# Fitting a two-helix minibinder to a MarR-type protein

The starting design is a 63-residue minibinder with two helices joined by a loop. It lies against a largely helical target, an HTH marR-type domain-containing protein from Gammaproteobacteria.

Target sequence: MAIQDFSRSLPMMLYQALDVLLPKFRRIFNEYGLTEQQWRILRVLWEHKKIALGKLSDLTLIPSPSLVGIVDRLEFSGFITRDRSKKDRRVVYVLATKKGREMEKKVMPRVLDTYNEIRESFEPDEWDQLIDSLKKITVMEELKR

Starting binder sequence: SDDDFDAFLFLLFALRTPLSRFVRAFRRSPDRNSPEFQRALREFQRDARRAFRAFRRRIRRRQ

Predicted structure:
């Protein structure tokens, strides 16, 4: 009884949705030698010239302890590099290399195709309403104090 | 737009590990009144709030 009630809960419904959706993207990433977390890091770096590690953690939603190891692997593979700030030695910037930026041209068309397939499962209004509903959740958190 | 999907996809990835951990904890201790379940629920709520906060921040920057 409690298990069936939980199976219709928002956390369980989200878990089930992720179980359907994420393998589609993982297959794309793995075809190009990337894990999903590596893709998240590169995706952020494709939008920024360089970024401090702390901000990268916030934007990728990867906790700082985990992020360091993933960044190490991406650097070893030649996709990113570190650049220590001359102004403040405590700050380490990360940026995509030329190889890392060329990966965008290979991966993102496939990601966009998959994104469009998922969006086509929704009526246009449904997709917009989903995004708006997620925005409302964030506003509710702000109003709580 | 592609930016909205990107924010949504990041949210889904950020929730995957907390959700998996919570589901495993529930399966091991399905009594919702147990200390184990309540601890798992609080940890999930904390992680989810962090993920939604980051999602909100990403959506707002495009305004």
């Amino acid at each position: 009884m409690a298990i069936q009630d939980f199976s219709r809960s928002l956390p369980m419904m989200l878990y089930q949705a992720l179980d359907v959706l994420l393998p589609k993207f993982r297959r794309i990433f793995n075809e190009y030698g990337l894990t999903e977390q590596q893709w998240r890091i590169l995706r952020v770096l494709w939008e920024h010239k360089k970024i401090a590690l702390g901000k990268l953690s916030d934007l990728t939603l990867i906790p700082s302890p985990s992020l360091v190891g993933i960044v190490d692997r991406l650097e070893f593979s030649g996709f990113i590099t570190r650049d220590r700030s001359k102004k403040d030695r405590r700050v380490v910037y990360v940026l995509a290399t030329k190889k890392g930026r060329e990966m965008e041209k290979k991966v993102m068309p496939r990601v966009l195709d998959t994104y469009n397939e998922i969006r086509e499962s929704f009526e246009p209004d449904e997709w917009d309403q989903l995004i708006d509903s997620l925005k409302k959740i964030t506003v509710m958190e702000e109003l709580k104090r | 737009s592609d930016d909205d999907f990107d924010a949504f996809l990041f949210l889904l990835f950020a929730l995957r590990t907390p959700l998996s951990r919570f589901v495993r904890a529930f399966r091991r201790s399905p009594d919702r009144n147990s200390p184990e379940f309540q601890r798992a629920l609080r940890e999930f709520q904390r992680d989810a709030r962090r993920a939604f906060r980051a999602f909100r921040r990403r959506i707002r920057r495009r305004q």

Helix 1 of the binder makes most of the contacts, setting phenylalanines and leucines against a surface that includes target Tyr15, Phe25, Trp39 and Trp127. Helix 2 runs past target residues 134 to 142, mixing nonpolar contacts with salt bridges. All structures and binding effects here are computed, and none has been tested by experiment.

Each mutant is built on, and compared with, the best design so far, called the template. Edits always refer to binder residues.

## The nonpolar face of helix 1

Phe13Ile + Leu19Asp is predicted to be strongly deleterious. In the template, binder Phe13 lies among target Leu22, Phe29, Glu36, Trp39 and Arg40, while binder Leu19 meets target Pro11, Leu14 and Tyr15. The mutant cannot be placed reliably. Losing a broad ring or burying a carboxylate could each explain this.

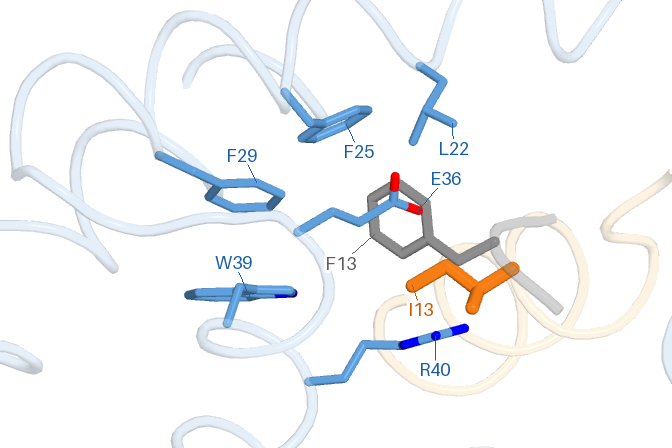
Phe13Ile near target Phe29, Trp39 and Arg40, with the old side chain gray, the new one orange and target residues blue. The close-ups each come from a single predicted structure, whose polar contacts are dashed; a bond that most other predictions lack is treated as absent in the text.

For Phe5Ile + Phe10Val + Phe52Ser + Ile59Tyr, the prediction is deleterious, and the binding arrangement becomes uncertain. The edits remove rings from beside target Tyr115, Trp39 and Leu134, respectively, and add one near target Lys135. Lost nonpolar surface is a plausible cause, though no single edit can be blamed.

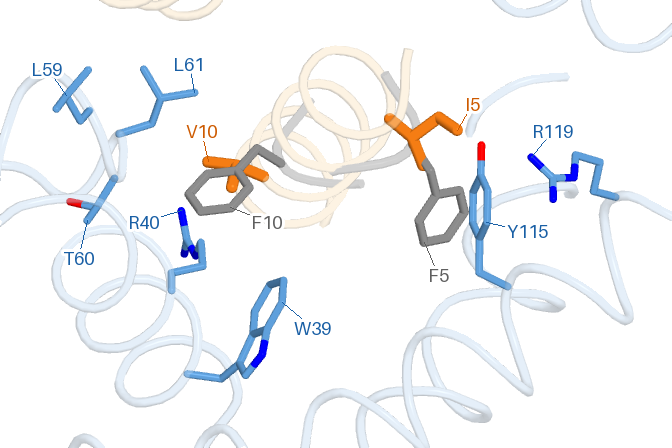
Phe10Val and Phe5Ile with target Trp39, Arg40, Leu59 and Tyr115.

Phe10Tyr + Ile59Val + Arg60Lys is also predicted to be deleterious, again without a dependable model of the complex. Binder Phe10 sits among target Trp39, Arg40, Arg43, Val44, Leu59 and Thr60, where an added hydroxyl may find no room or partner. The other edits shorten side chains facing target Lys135 and Glu142 and may contribute.

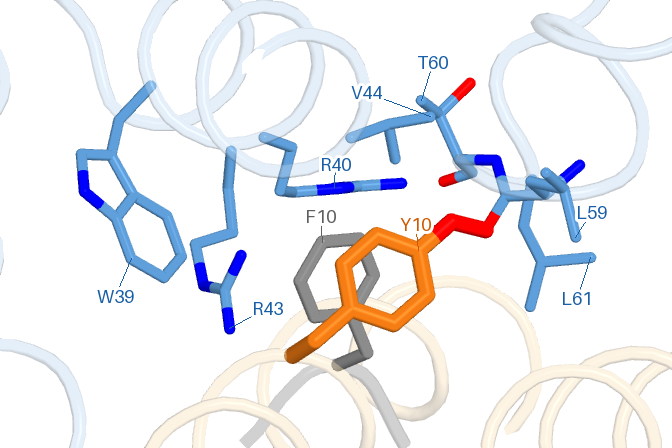
Phe10Tyr with target Trp39, Arg43, Val44 and Thr60.

## The ends of the helices

Asp2Pro + Phe26Ala is predicted to be neutral, so the template stays. Binder position 2 trades a salt bridge to target Arg119 for contact with target Leu112, and binder Ala26 no longer reaches target Phe6. Either the lost contacts matter little or the gains offset them.

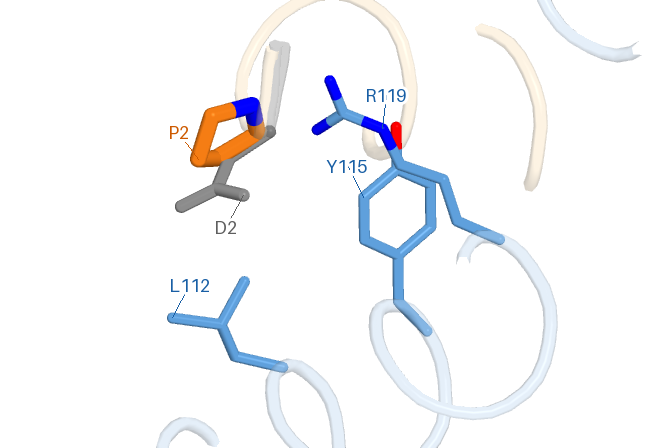
Asp2Pro with target Leu112, Tyr115 and Arg119.

With Asp6Glu + Phe8Glu + Arg53Met, the predicted effect is deleterious, and the binder's position is unresolved. Binder Phe8 had nestled against target Trp127, Leu130, Ile131 and Leu134, an unwelcoming setting for a charge. That is a likely cause, but the other edits also alter residues that formed salt bridges with target Arg43 and Glu141.

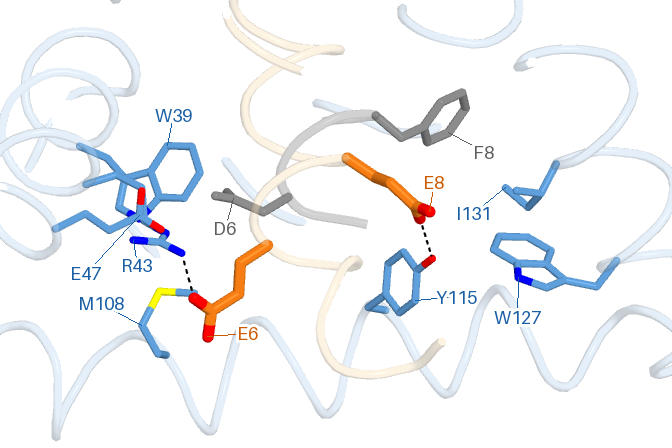
Asp6Glu and Phe8Glu with target Arg43, Glu47, Trp127 and Ile131.

Arg56Val + Ile59Leu is predicted to be beneficial and becomes the template. Binder Val56 still touches target Thr138, but gives up arginine's hydrogen bond to that residue's backbone and its salt bridge to target Glu142. Binder Leu59 keeps the contact with target Lys135. Farther away, binder Phe5 shifts from target Phe25 and Trp127 toward Met108, Val111 and Leu112. The local contacts do not explain the gain, which may reflect a reseating of the binder.

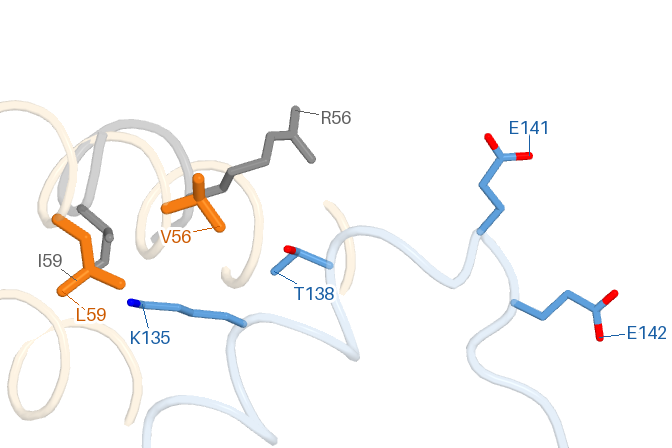
Arg56Val and Ile59Leu with target Lys135, Thr138 and Glu142.

Arg53Glu + Arg61Val comes out neutral in the prediction and is not kept. Binder Glu53 rests more fully against target Thr138 than arginine did, while binder Val61 loses a salt bridge to target Glu47. Exposed ion pairs compete with water, which may make this one dispensable.

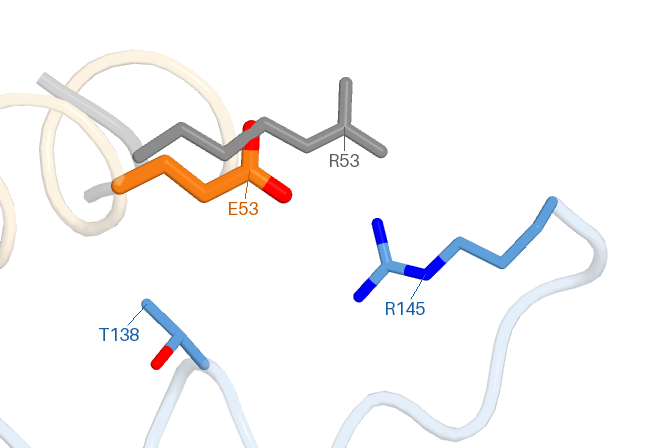
Arg53Glu with target Thr138 and Arg145.

## Pockets and charges along helix 1

On its own, Arg16Asp is predicted to be beneficial, and it is carried forward. Binder Arg16 had placed a positive charge near target Arg26. Aspartate forms a salt bridge there instead and retains the contact with target Leu22. Turning repulsion into attraction is the likely reason for the gain.

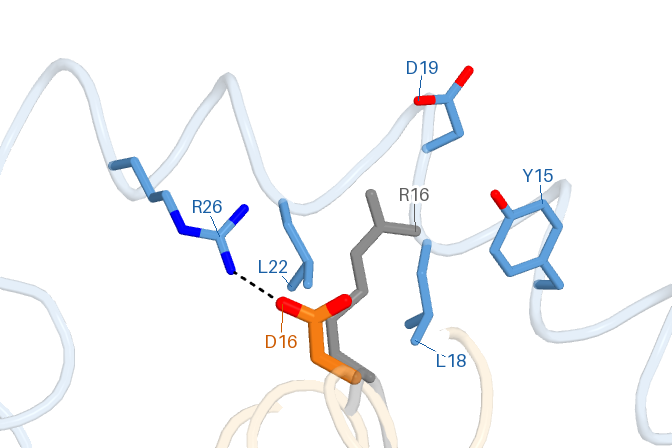
Arg16Asp with target Leu22 and Arg26.

The prediction for Phe5Met + Ser20Thr is beneficial, making this mutant the template. Binder Met5 stays against target Val111, Leu112 and Tyr115 but leaves Met108. Binder Thr20, like serine, only grazes target Tyr15. Elsewhere, binder Arg58 no longer crowds the like charge of target Arg43, though binder Asp4 loses a hydrogen bond to target Tyr115. Flexible methionine may fit more comfortably, but the edits are not separated.

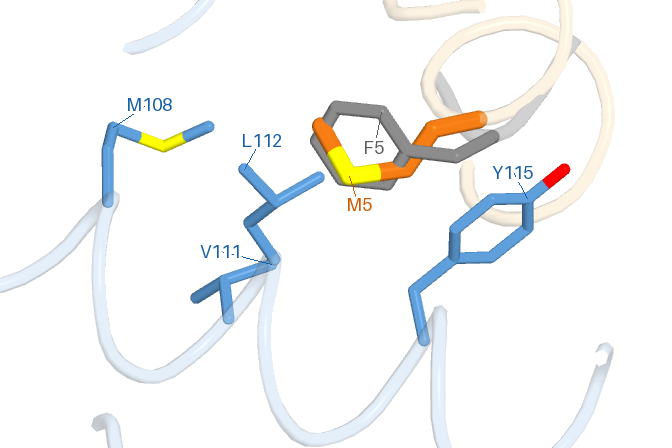
Phe5Met with target Met108, Val111, Leu112 and Tyr115.

Leu9Ala + Phe13Asn + Phe26Leu + Arg50Leu is predicted to be strongly deleterious, and no trustworthy complex emerges. Binder Leu9 and Phe13 both covered target Phe25 and Trp39, so shrinking them together probably leaves that patch poorly filled. The other edits alter residues beside target Phe6 and Leu61.

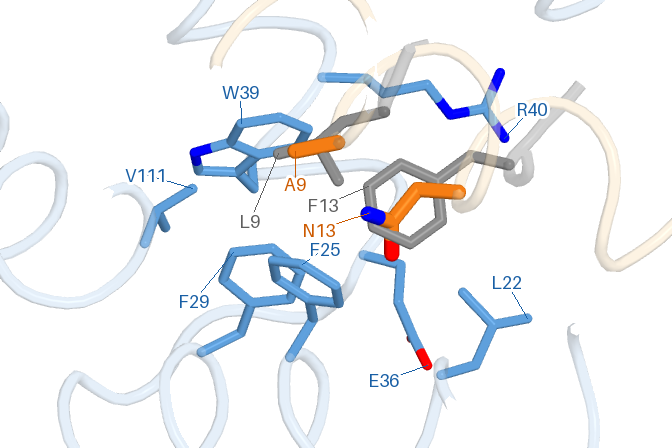
Phe13Asn and Leu9Ala with target Phe25, Phe29 and Trp39.

A strongly deleterious effect is likewise predicted for Ala14Asp + Leu19Lys, which leaves the docking uncertain. Binder Ala14 faced target Leu61, and binder Leu19 faced target Pro11, Leu14, Tyr15 and Leu18. Both edits bring charge to nonpolar sites, where shedding water is probably costly.

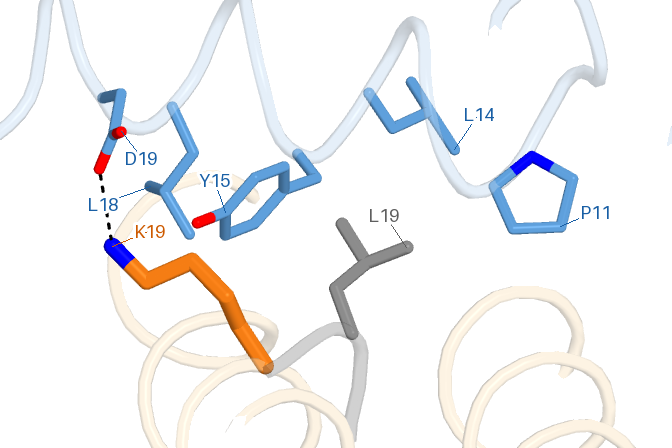
Leu19Lys with target Pro11, Leu14, Tyr15 and Leu18.

Leu12Met + Asp16Ser + Leu19Phe + Val23Leu is predicted to be deleterious. Binder Ser16 offers target Arg26 a hydrogen bond in place of the salt bridge, and binder Met12 loses touch with target Leu21. Binder Phe19 and Leu23 keep their predecessors' partners, but binder Phe22 parts from target Pro11. Weaker charge pairing and crowding by larger side chains may both contribute.

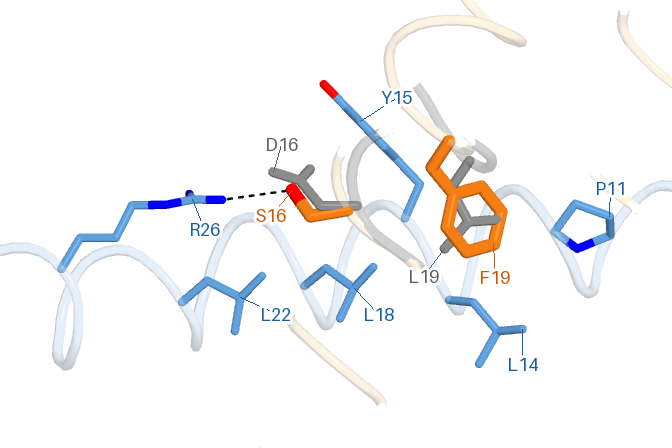
Leu19Phe and Asp16Ser with target Tyr15, Leu18, Leu22 and Arg26.

## Helix 2 and the central pocket

Arg53Lys + Val56Thr is predicted to be neutral and leaves the template unchanged. Binder Thr56 gains a hydrogen bond to target Thr138, while binder Lys53 loses the salt bridge that arginine makes to target Glu141 in this template. The effects may cancel, or both may be small.

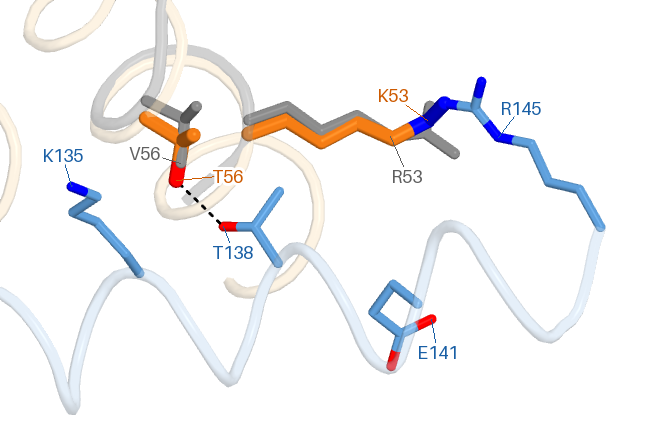
Val56Thr and Arg53Lys with target Thr138 and Glu141.

For Asp6Glu + Phe13Asn + Arg49Tyr + Arg53Asn, the predicted outcome is strongly deleterious. Of the pocket that binder Phe13 filled, asparagine reaches only target Arg40. Binder positions 49 and 53 also lose their salt bridges to target Glu141, while binder Glu6 preserves the one to target Arg43. The emptied pocket is the leading suspect, since every mutant replacing binder Phe13 fares much worse, although none isolates the change.

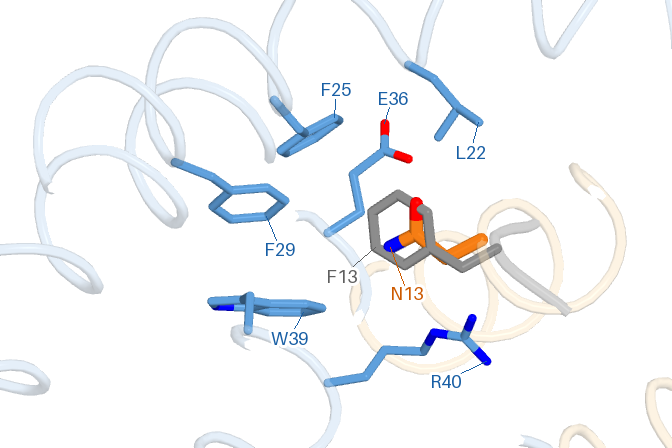
Phe13Asn with target Leu22, Phe25, Phe29, Trp39 and Arg40.

## The rim of the interface

Asp4Glu + Phe26Trp + Arg32Thr + Leu41Tyr is predicted to be beneficial and is adopted. The longer binder Glu4 forms hydrogen bonds to target Tyr115 and Trp127 and touches Ile131, despite nearing the like charge of target Asp128. Binder Trp26 keeps target Phe6 and exchanges Ile3 for Met12. Binder Thr32 brushes target Phe6, which binder Phe37 now also meets, while binder Tyr41 has no consistent partner. The benefit could arise at either end of helix 1.

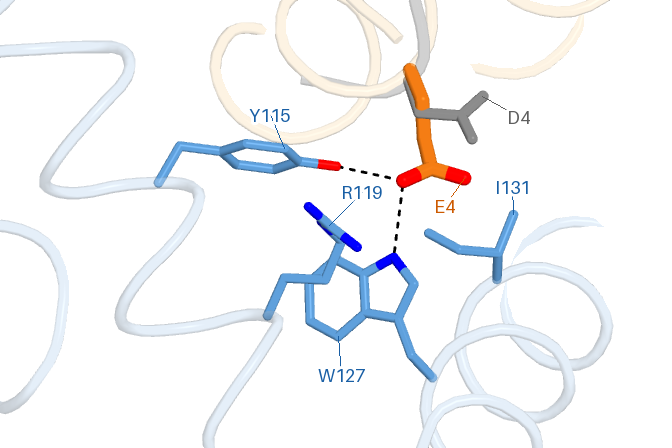
Asp4Glu with target Tyr115, Trp127 and Ile131.

Phe22Leu + Gln45Glu + Arg49Ala has a beneficial predicted effect and becomes the template. Binder Leu22 retains target Phe6 and Pro11, binder position 45 remains clear of the target, and binder Ala49 forfeits the salt bridge to target Glu141. Binder Val23 and Trp26 gain contacts with target Phe6 and Ser7, respectively, and binder Thr32 forms a hydrogen bond to the backbone of target Ile3. A smaller residue 22 may let the target's N-terminal segment settle closer.

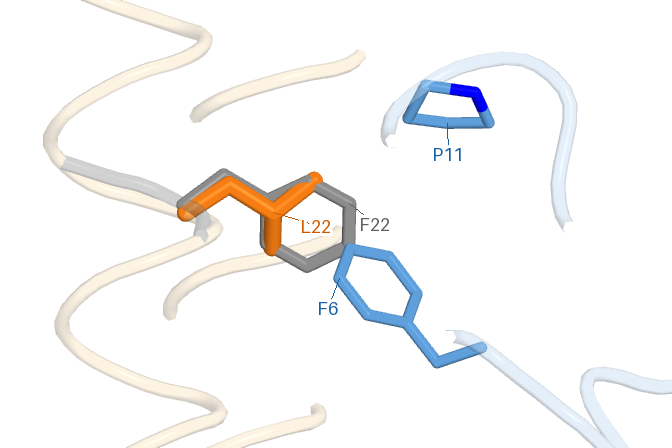
Phe22Leu with target Phe6 and Pro11.

Asp2Asn + Ala25Val is predicted to be neutral and is not retained. Binder position 2 only skims target Arg43 and Leu112 with either side chain, and binder position 25 makes no lasting contact, so little changes at the interface.

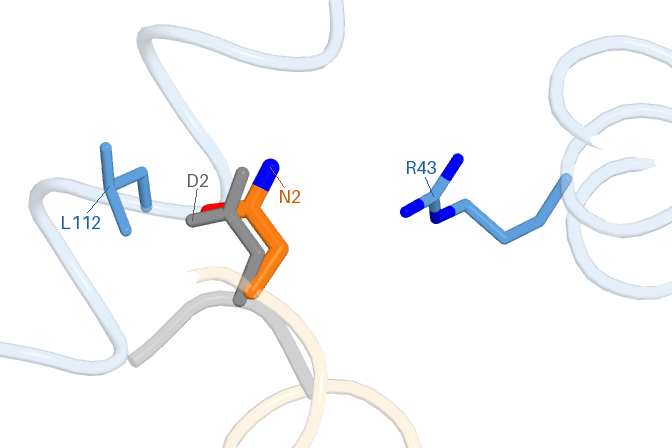
Asp2Asn with target Arg43 and Leu112.

## The complete interface

The best design is the template formed by Phe22Leu + Gln45Glu + Arg49Ala, with all the earlier adopted edits. It is predicted to be a large improvement on the start, and its interface is modeled with confidence.

Final binder sequence: SDDEMDAFLFLLFALDTPLTRLVRAWRRSPDTNSPEFQRAYREFERDAARAFRAFVRRLRRRQ

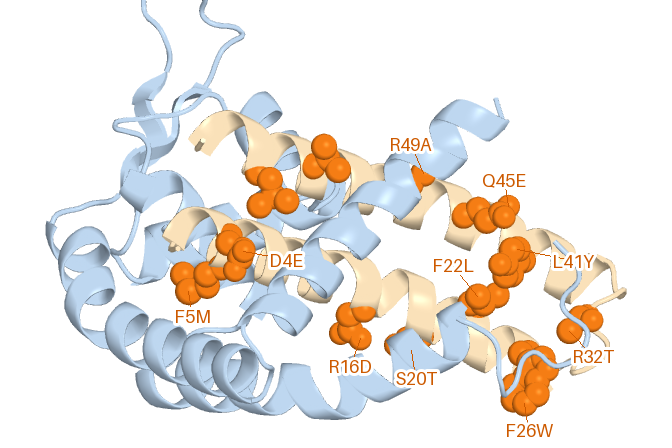
The final complex, with the target pale blue, the binder pale orange and side chains that differ from the start as orange spheres.

The predictions favor a continuous nonpolar face on helix 1. That means phenylalanine at binder positions 10 and 13 around target Trp39, phenylalanine at 8 beside target Trp127, and leucine at 9, 12 and 19 against the target surface from Pro11 to Phe25. Binder Met5, Leu22 and Trp26 suit the ends of this face, while binder Phe52, Phe55, Val56 and Leu59 cover target Leu134 to Thr138. Most of these preferences are inferred from contacts and combined edits.

Among polar groups, the best-supported choice is aspartate at binder position 16, opposite target Arg26. Glutamate at binder position 4 also appears well placed, whereas salt bridges to target Glu141 and Glu142 seem expendable. The predictions argue against a positive charge facing target Arg26, smaller or more polar replacements for binder Phe10 and Phe13, and charges at binder positions 8, 14 and 19.